# Fitting a nanobody to ADP-ribosylation/crystallin J1

The surface this nanobody covers is mostly loops, bordered by helix and strand, and it mixes aromatic rings with polar side chains and accessible backbone. It belongs to ADP-ribosylation/crystallin J1 from the Terrabacteria group. Every structure and outcome here is computed, and none has been confirmed by experiment.

Target sequence: MRLFRPVGQAELDLIAKADYREFPPRLPEQPIFYPVLNEKYAREIAEKWNKKSADSGYAGYVTSFEIDDAYISQFDVQTVGAAYHKEFWIPAEVLAEFNRHIIGKIEVI

Starting nanobody: QVQLQESGGGLVQAGGSLRLSCAVSGIDISYANMYWYRQAPGKQRELVAIIMANGQLYYADSAKGRFTISRDNTKNTVYLQMDNLKPEDTAVYYCNAELHPQRYWGQGTQVTVSS

Computed backbone of the complex, before any changes:
Amino acid sequence: MRLFRPVGQAELDLIAKADYREFPPRLPEQPIFYPVLNEKYAREIAEKWNKKSADSGYAGYVTSFEIDDAYISQFDVQTVGAAYHKEFWIPAEVLAEFNRHIIGKIEVI
Amino acid sequence: QVQLQESGGGLVQAGGSLRLSCAVSGIDISYANMYWYRQAPGKQRELVAIIMANGQLYYADSAKGRFTISRDNTKNTVYLQMDNLKPEDTAVYYCNAELHPQRYWGQGTQVTVSS
């Protein structure tokens, strides 16, 4: 399954430092990792939220990655607002395992 | 406008109990992931508990077995039941609501546990 994640500058730098193979650990105050199911939603967050946020370094990028279907099937799809606002809610405590099920590299699109 | 108001803090003896409330206006918490955090003087704010909109629960190790997060969507309110309180639980407790990517904070309520 192909997923997307809008990221700020600091998170992108850490992804690059990990050779585009994993997302960084969550900050203690942000214990949920939110990969999204479509590019339109990810671009909306990057443009409307990340680029306007000091915490994101006033920058927004869209990443795309493939995840193992069998692994991701244990999580429910959540819809938040519009019908295309589909995402997963991944606890920070399982993000290391989530990263191990990413197939190939994380791409910046 | 979104507002979160914590209440129920106060002074309690070690071994006692308190129930914190977080009344929310401006959003429907049935779609939100709800959090309790705490911050002791001179320390970083730390996660205490989460109740996700889908009903999943998460507790920090320091809270497991003693604290219970719950919600009442009809009152748009989240609770933290704190039992067997210890002096180490002394902190300002904060409610947080998340409608990804938006996050909203309350002003906090003081909990003081005396030995």
């Amino acid at each position: 399954m192909r997923l997307f994640r809008p990221v700020g500058q600091a998170e992108l730098d850490l992804i690059a430092k990990a050779d585009y193979r994993e997302f960084p650990p969550r900050l203690p105050e942000q214990p949920i990792f939110y990969p999204v199911l479509n590019e339109k939603y990810a671009r909306e967050i990057a443009e409307k939220w990340n680029k306007k946020s000091a915490d994101s370094g006033y920058a927004g990028y869209v990443t795309s990655f493939e995840i193992d279907d069998a692994y991701i099937s244990q999580f429910d799809v959540q819809t938040v607002g519009a019908a295309y606002h589909k995402e997963f809610w991944i606890p920070a405590e399982v993000l290391a395992e989530f990263n191990r099920h990413i197939i190939g590299k994380i791409e910046v699109i | 406008q979104v507002q979160l108001q914590e209440s129920g803090g106060g002074l309690v003896q070690a071994g006692g109990s308190l129930r914190l409330s977080c009344a929310v206006s401006g959003i429907d918490i049935s779609y939100a992931n709800m959090y309790w955090y705490r911050q002791a003087p001179g320390k970083q704010r730390e996660l205490v508990a989460i109740i996700m909109a889908n009903g999943q629960l998460y507790y920090a190790d320091s809270a497991k077995g003693r604290f219970t997060i719950s919600r009442d969507n009809t009152k748009n309110t989240v609770y933290l039941q704190m039992d067997n309180l210890k002096p180490e639980d002394t902190a300002v407790y904060y409610c947080n609501a998340e409608l990804h990517p938006q996050r909203y904070w309350g002003q906090g309520t003081q909990v003081t546990v005396s030995s």

Numbering runs sequentially along each chain and follows no antibody scheme. At the start, the binder's Y35, L47 and I50 gather around target P31, while its N33, M52 and N54 lie against target W89. Binder N33 and E98 hydrogen-bond to target Y34, and binder Y37 and R103 to the backbone of target E29. Each variant is made from the best design so far, called the reference, and compared with it.

## Y35F and Y58W

What would you expect Y35F and Y58W to do to binding, if anything? They are predicted to strengthen it.

In CDR1, F35 lacks the tyrosine hydroxyl but stays on target P31 and also reaches target I32, a nonpolar patch suited to a plain ring. In CDR2, position 58 leaves target P91 and only grazes target E93. Neither mutation can be credited separately, and both enter the reference.

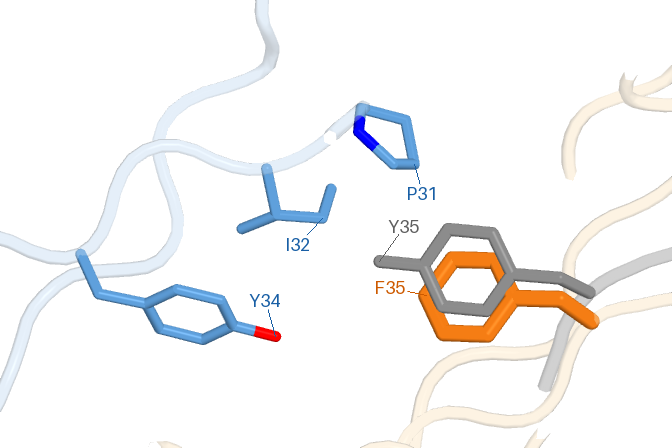
Y35F is shown beside target P31, I32 and Y34, with the old side chain gray, the new one orange and target residues blue. Each close-up shows one of several predicted models, with close polar atoms joined by dashes; the text goes by what most predictions agree on, which may be fewer bonds.

## Y31N and N33Y

Is the Y31N and N33Y variant a worse binder than the reference? Yes, it is predicted to be far worse.

In the reference's CDR1, Y31 brushes target V80, while N33 hydrogen-bonds to target Y34 and rests on target W89. The variant cannot be placed reliably on the target, so no new contacts explain the drop. It is discarded.

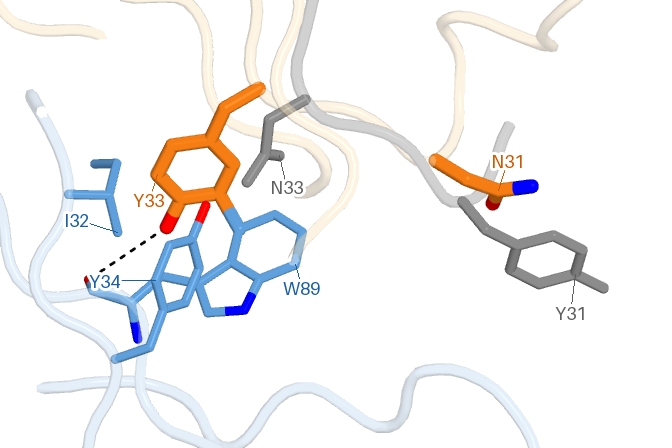
N33Y and Y31N are shown with target I32, Y34 and W89.

## N33E and R103L

True or false: N33E with R103L changes binding very little? False; predicted binding deteriorates sharply.

Glutamate brings extra length and a negative charge to the site beside target Y34 and W89. In CDR3, leucine's side chain cannot replace the hydrogen bond from R103 to the backbone of target E29. Either could matter, but no dependable pose emerges, and the reference stands.

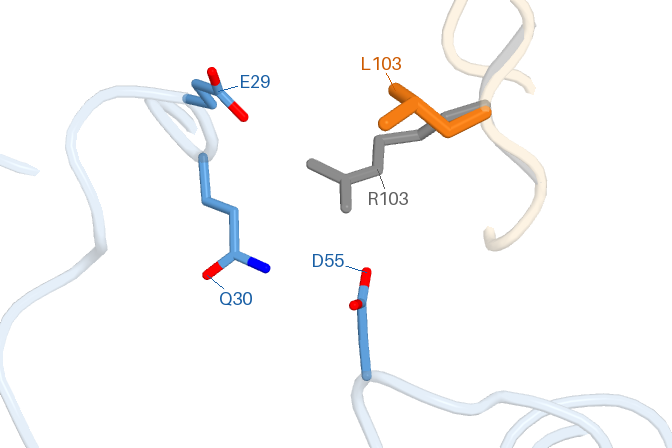
R103L is shown near target E29, Q30 and D55, with the variant laid onto the earlier design's pose.

## N33R and A53G

Does the N33R and A53G variant gain or lose affinity? It loses a great deal of predicted affinity.

Arginine puts a long, charged chain where N33 meets target Y34, and glycine removes the CDR2 methyl group that touches target W89. The binding geometry is uncertain, and neither mutation is kept. Position 33 is a recurring suspect, although it has never changed alone.

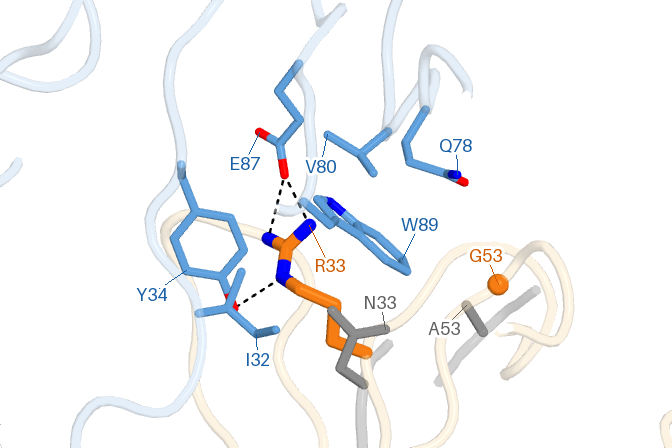
N33R and A53G are shown with target residues including I32, Y34, E87 and W89.

## N33H and P101Q

Is binding lost with N33H and P101Q? No, the prediction is a gain.

H33 preserves the hydrogen bond to target Y34 and lies against target I32, Y34 and W89. In CDR3, P101 simply rests on target I45 and W49, whereas Q101 hydrogen-bonds to target R5 and the backbone of Y34 while touching target P6, Y34 and I45. Its amide plausibly satisfies polar groups that proline cannot.

Elsewhere, binder Y31 settles on target V80 and G81, binder H100 bonds to target Y41, and binder L47 and I50 leave target P31. Both mutations are carried forward.

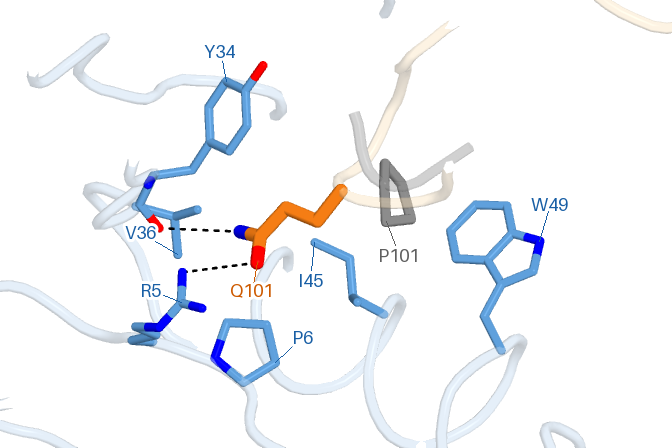
P101Q is shown among target R5, P6, Y34, V36, I45 and W49.

## Y31H and M52S

How would you expect Y31H and M52S to affect binding? They probably do little, as the prediction is about the same.

H31 covers target V80 and G81 as tyrosine does. In CDR2, S52 retains methionine's contact with target W89 and adds a hydrogen bond to target Q78, while binder H33 switches its hydrogen bond from target Y34 to E87. These exchanges may balance out. The reference is unchanged.

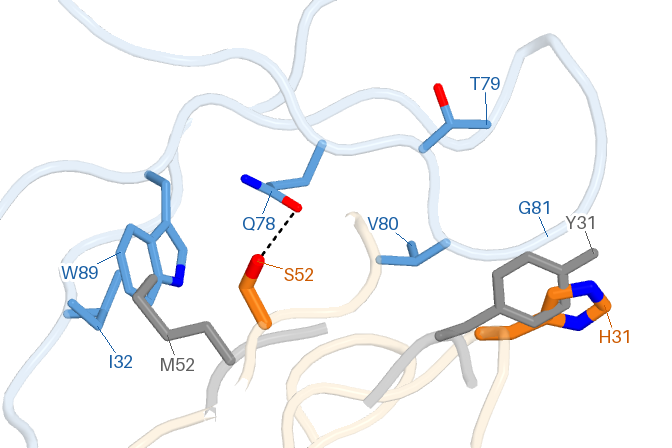
Y31H and M52S are shown with target residues including Q78, V80, G81 and W89.

## H100W and Q101Y

Does the H100W and Q101Y variant bind less well than the reference? Yes, its computed binding is much poorer.

W100 stays against target Y41 and H85, but leaves target W49 and trades the hydrogen bond to target Y41 for one to the backbone of V80. Y101 keeps the bond to the target's Y34 backbone and adds contact with its V36 and W49, yet loses the bond to R5. Larger rings may be poor substitutes for well-placed polar groups here. Both mutations are dropped.

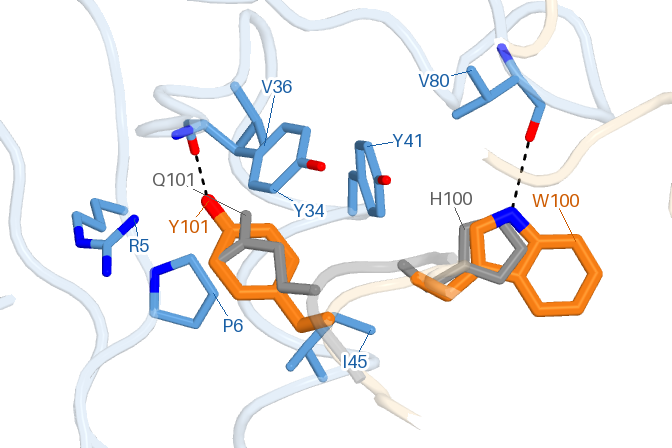
Q101Y and H100W are shown with target residues including R5, Y34, Y41 and V80.

## R103H and Y104P

Is it true that R103H and Y104P leave binding nearly unchanged? No, modelled binding deteriorates.

H103 hydrogen-bonds to target Q30 in place of the E29 backbone, and P104 gives up tyrosine's faint contact with target W49. The shorter histidine may miss a useful anchor, or proline may constrain CDR3 awkwardly. The reference stays.

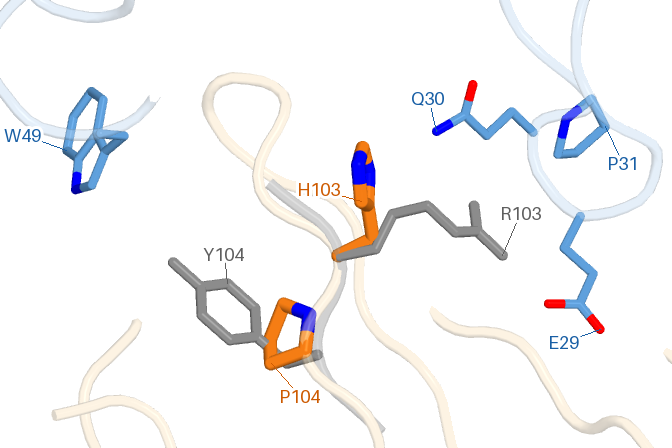
R103H and Y104P are shown with target E29, Q30, P31 and W49.

## N54M and L99F

Is affinity gained or lost with N54M and L99F? A large loss is predicted.

M54 touches target W89 as asparagine does. In CDR3, L99 sits on target V80, but F99 merely skims target W49. Binder H100 also leaves target V80, and binder Q101 loses target R5 and P6. The bulkier ring may displace the loop, at a cost that new contacts, such as binder Q102 bonding to target N50, do not repay. Neither mutation is retained.

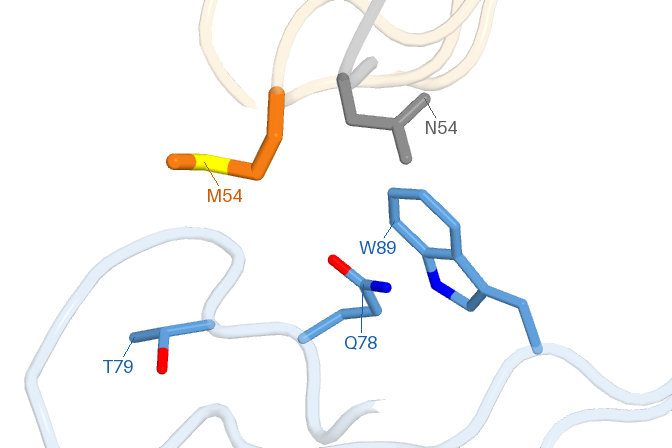
N54M is shown with target Q78, T79 and W89.

## Y31V and H100T

Do Y31V and H100T cost the nanobody binding? Yes, predicted binding declines steeply.

Small branched side chains replace the Y31 ring on target V80 and G81 and the H100 ring among target Y41, W49, V80 and H85. They may be too short to cover these surfaces, though there is no trustworthy pose to check. The variant is set aside.

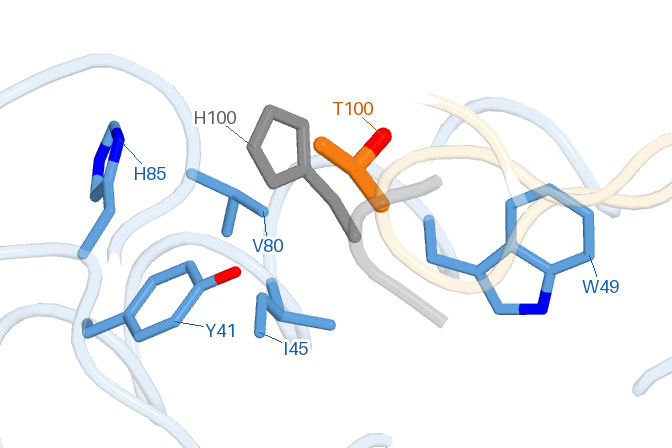
H100T is shown with target Y41, I45, W49, V80 and H85.

## N54V and R103L

What should N54V and R103L do to binding strength? They are expected to weaken it greatly.

V54 still meets target W89, but L103 loses the bond to the target's E29 backbone and finds no lasting partner. Binder H100 also shifts its hydrogen bond from target Y41 to the V80 backbone. Every variant lacking R103 has fared worse, which suggests that it matters without isolating it. The reference holds.

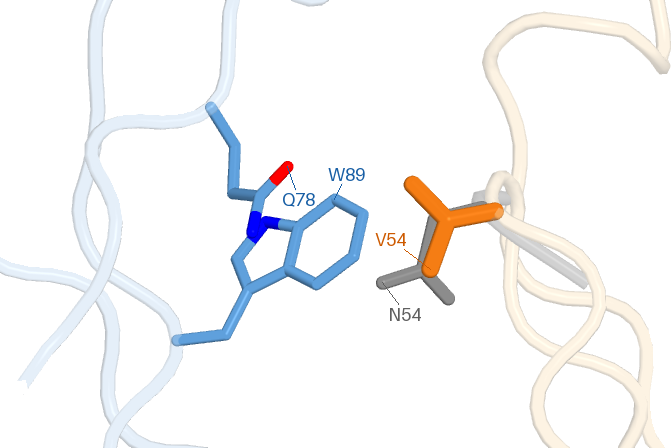
N54V is shown with target Q78 and W89.

## I50S and N54S

Is the I50S and N54S variant worse at binding than the reference? Yes, by a wide predicted margin.

Neither isoleucine nor serine at binder position 50 touches the target consistently here. S54 only brushes target W89, binder M52 loses that ring, and binder H100 again trades its bond to target Y41 for one to the V80 backbone. I50 may support the shape of CDR2, or serine may be too short at 54. Neither mutation is adopted.

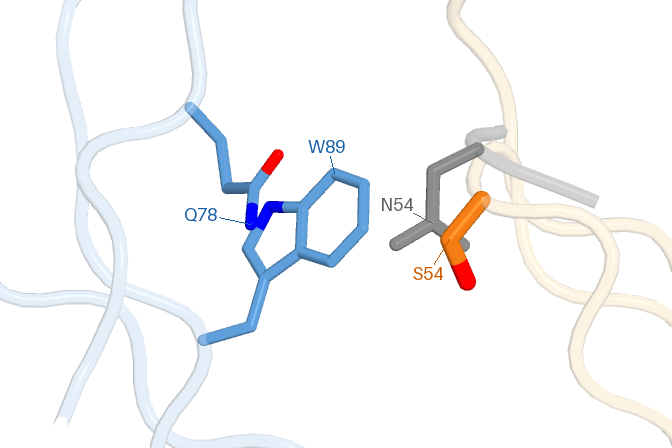
N54S is shown with target Q78 and W89.

## H33N and F35Y

True or false: H33N and F35Y make little difference to binding? False; computed binding improves.

Both restore starting residues. N33 keeps the hydrogen bond to target Y34 and the contact with W89, though it packs less widely than histidine. Y35 remains on target P31, where binder I50 rejoins it, while binder W105 leaves target E29. These modest shifts do not clearly explain the gain. Both reversions enter the reference, a reminder that a mutation in a successful pair need not be helpful itself.

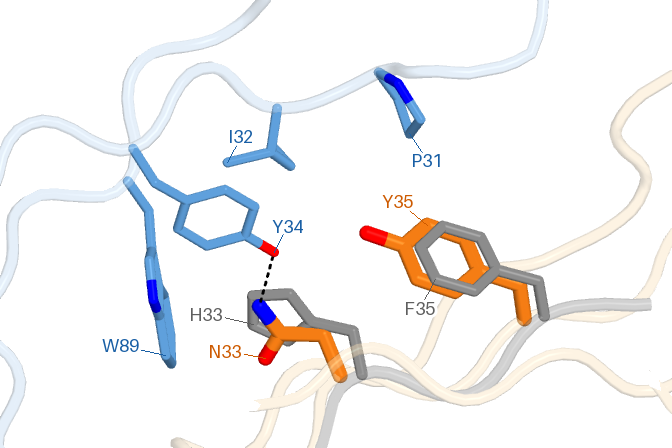
H33N and F35Y are shown with target P31, I32, Y34 and W89.

## N33P and A53S

Does affinity rise or fall with N33P and A53S? It is predicted to fall a long way.

Proline has no side-chain amide to bond with target Y34, and it scarcely reaches that residue or target W89. The more polar S53 also loosens alanine's contact with target W89. A weaker hold on these aromatic residues is the likely cause, and the reference is kept.

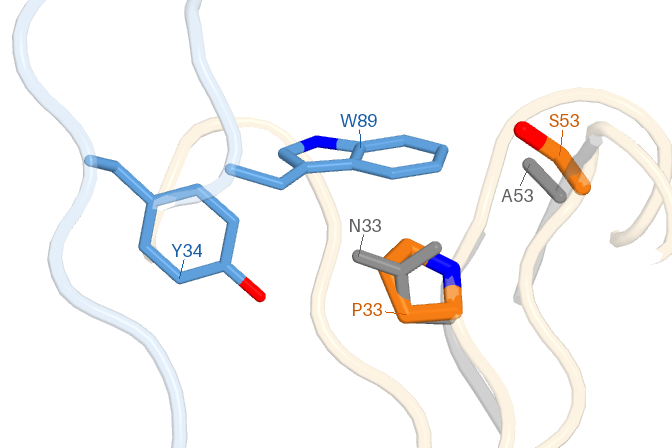
N33P and A53S are shown with target Y34 and W89.

## Y35R and Y104G

Is any binding lost with Y35R and Y104G? Yes, modelled binding declines.

R35 stays on target P31 and adds a hydrogen bond to target Y34. However, G104 loses tyrosine's light touch on target W49, binder H100 leaves that tryptophan too, and binder R103 releases the target's E29 backbone. Y104 may help shape CDR3, which would also fit the result with proline there. Neither mutation goes forward.

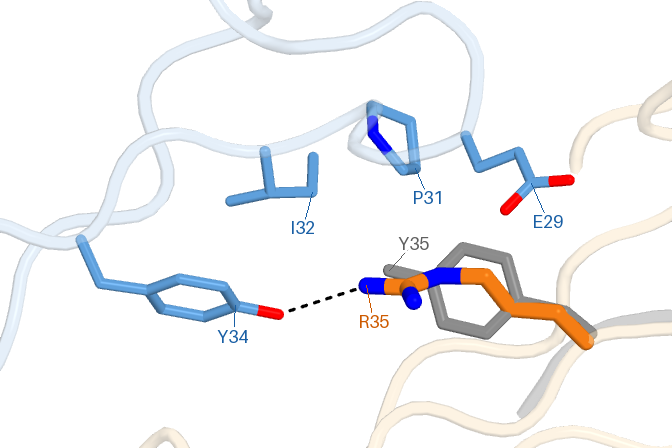
Y35R is shown with target E29, P31, I32 and Y34.

## M52L and Q101P

What effect would you expect from M52L and Q101P? They are predicted to weaken binding severely.

L52 touches target I32 and W89 just as methionine does. P101 returns to target I45 and W49, giving up the hydrogen bonds to target R5 and the Y34 backbone. Binder H100 moves from target Y41 toward Y34 and E87, and binder Y31 loses its packing on target V80 and G81. The contacts point to position 101, although M52L may contribute. The reference is retained.

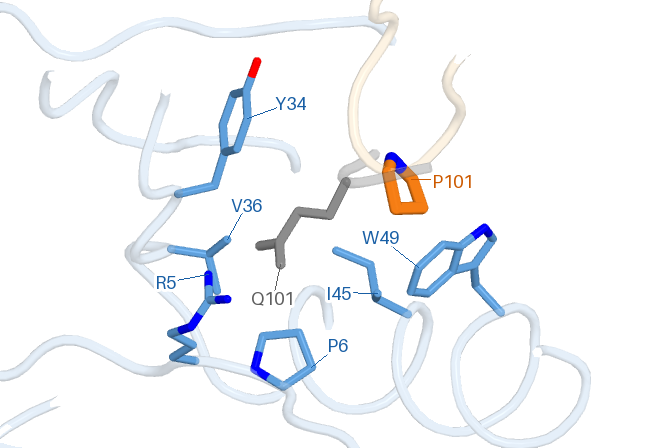
Q101P is shown among target R5, P6, Y34, V36, I45 and W49.

## The resulting design

The best design overall is: QVQLQESGGGLVQAGGSLRLSCAVSGIDISYANMYWYRQAPGKQRELVAIIMANGQLWYADSAKGRFTISRDNTKNTVYLQMDNLKPEDTAVYYCNAELHQQRYWGQGTQVTVSS

It differs from the start only by Y58W and P101Q, and is predicted to bind far better, with a confidently modelled interface.

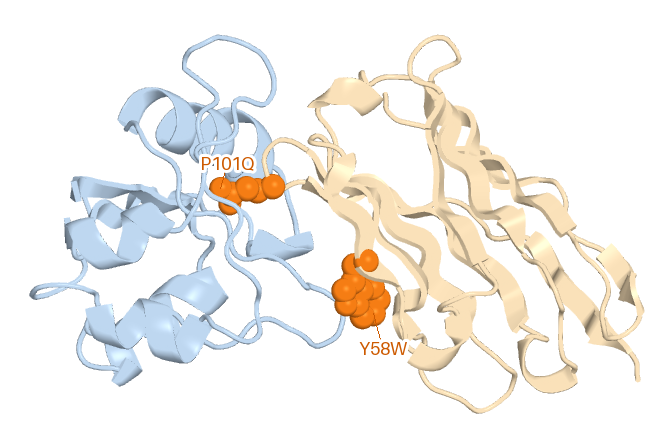
The whole final complex is shown with the target pale blue, the binder pale orange and the Y58W and P101Q side chains as orange spheres.

## What this target wants from a binder

Because mutations come in pairs, preferences at single positions are inferences. In CDR3, the predictions favor glutamine at 101, whose amide can reach target R5 and the Y34 backbone. Around it, they favor an aliphatic L99 on target V80, a compact H100 ring among target Y41, W49, V80 and H85, and a long hydrogen-bond donor, R103, at the target's E29 backbone.

In the other loops, they favor a small neutral amide at 33, sharing target Y34 with binder E98, and rings at 31 and 35 to cover target V80 and P31 respectively. Binder positions 52 to 54 should stay against target W89, with alanine at 53, asparagine at 54 and some apparent latitude at 52. Framework Y37 and R45 also hold target E29, the latter through a salt bridge, though neither is varied. The contribution of binder W58 remains unclear.

The predictions disfavor variants that put charge, tyrosine or proline at 33, crowd 99 to 101 with larger rings, shrink the rings at 31 and 100, return proline to 101, or replace N54, R103 or Y104. They favor keeping the polar anchors and the packing around them intact.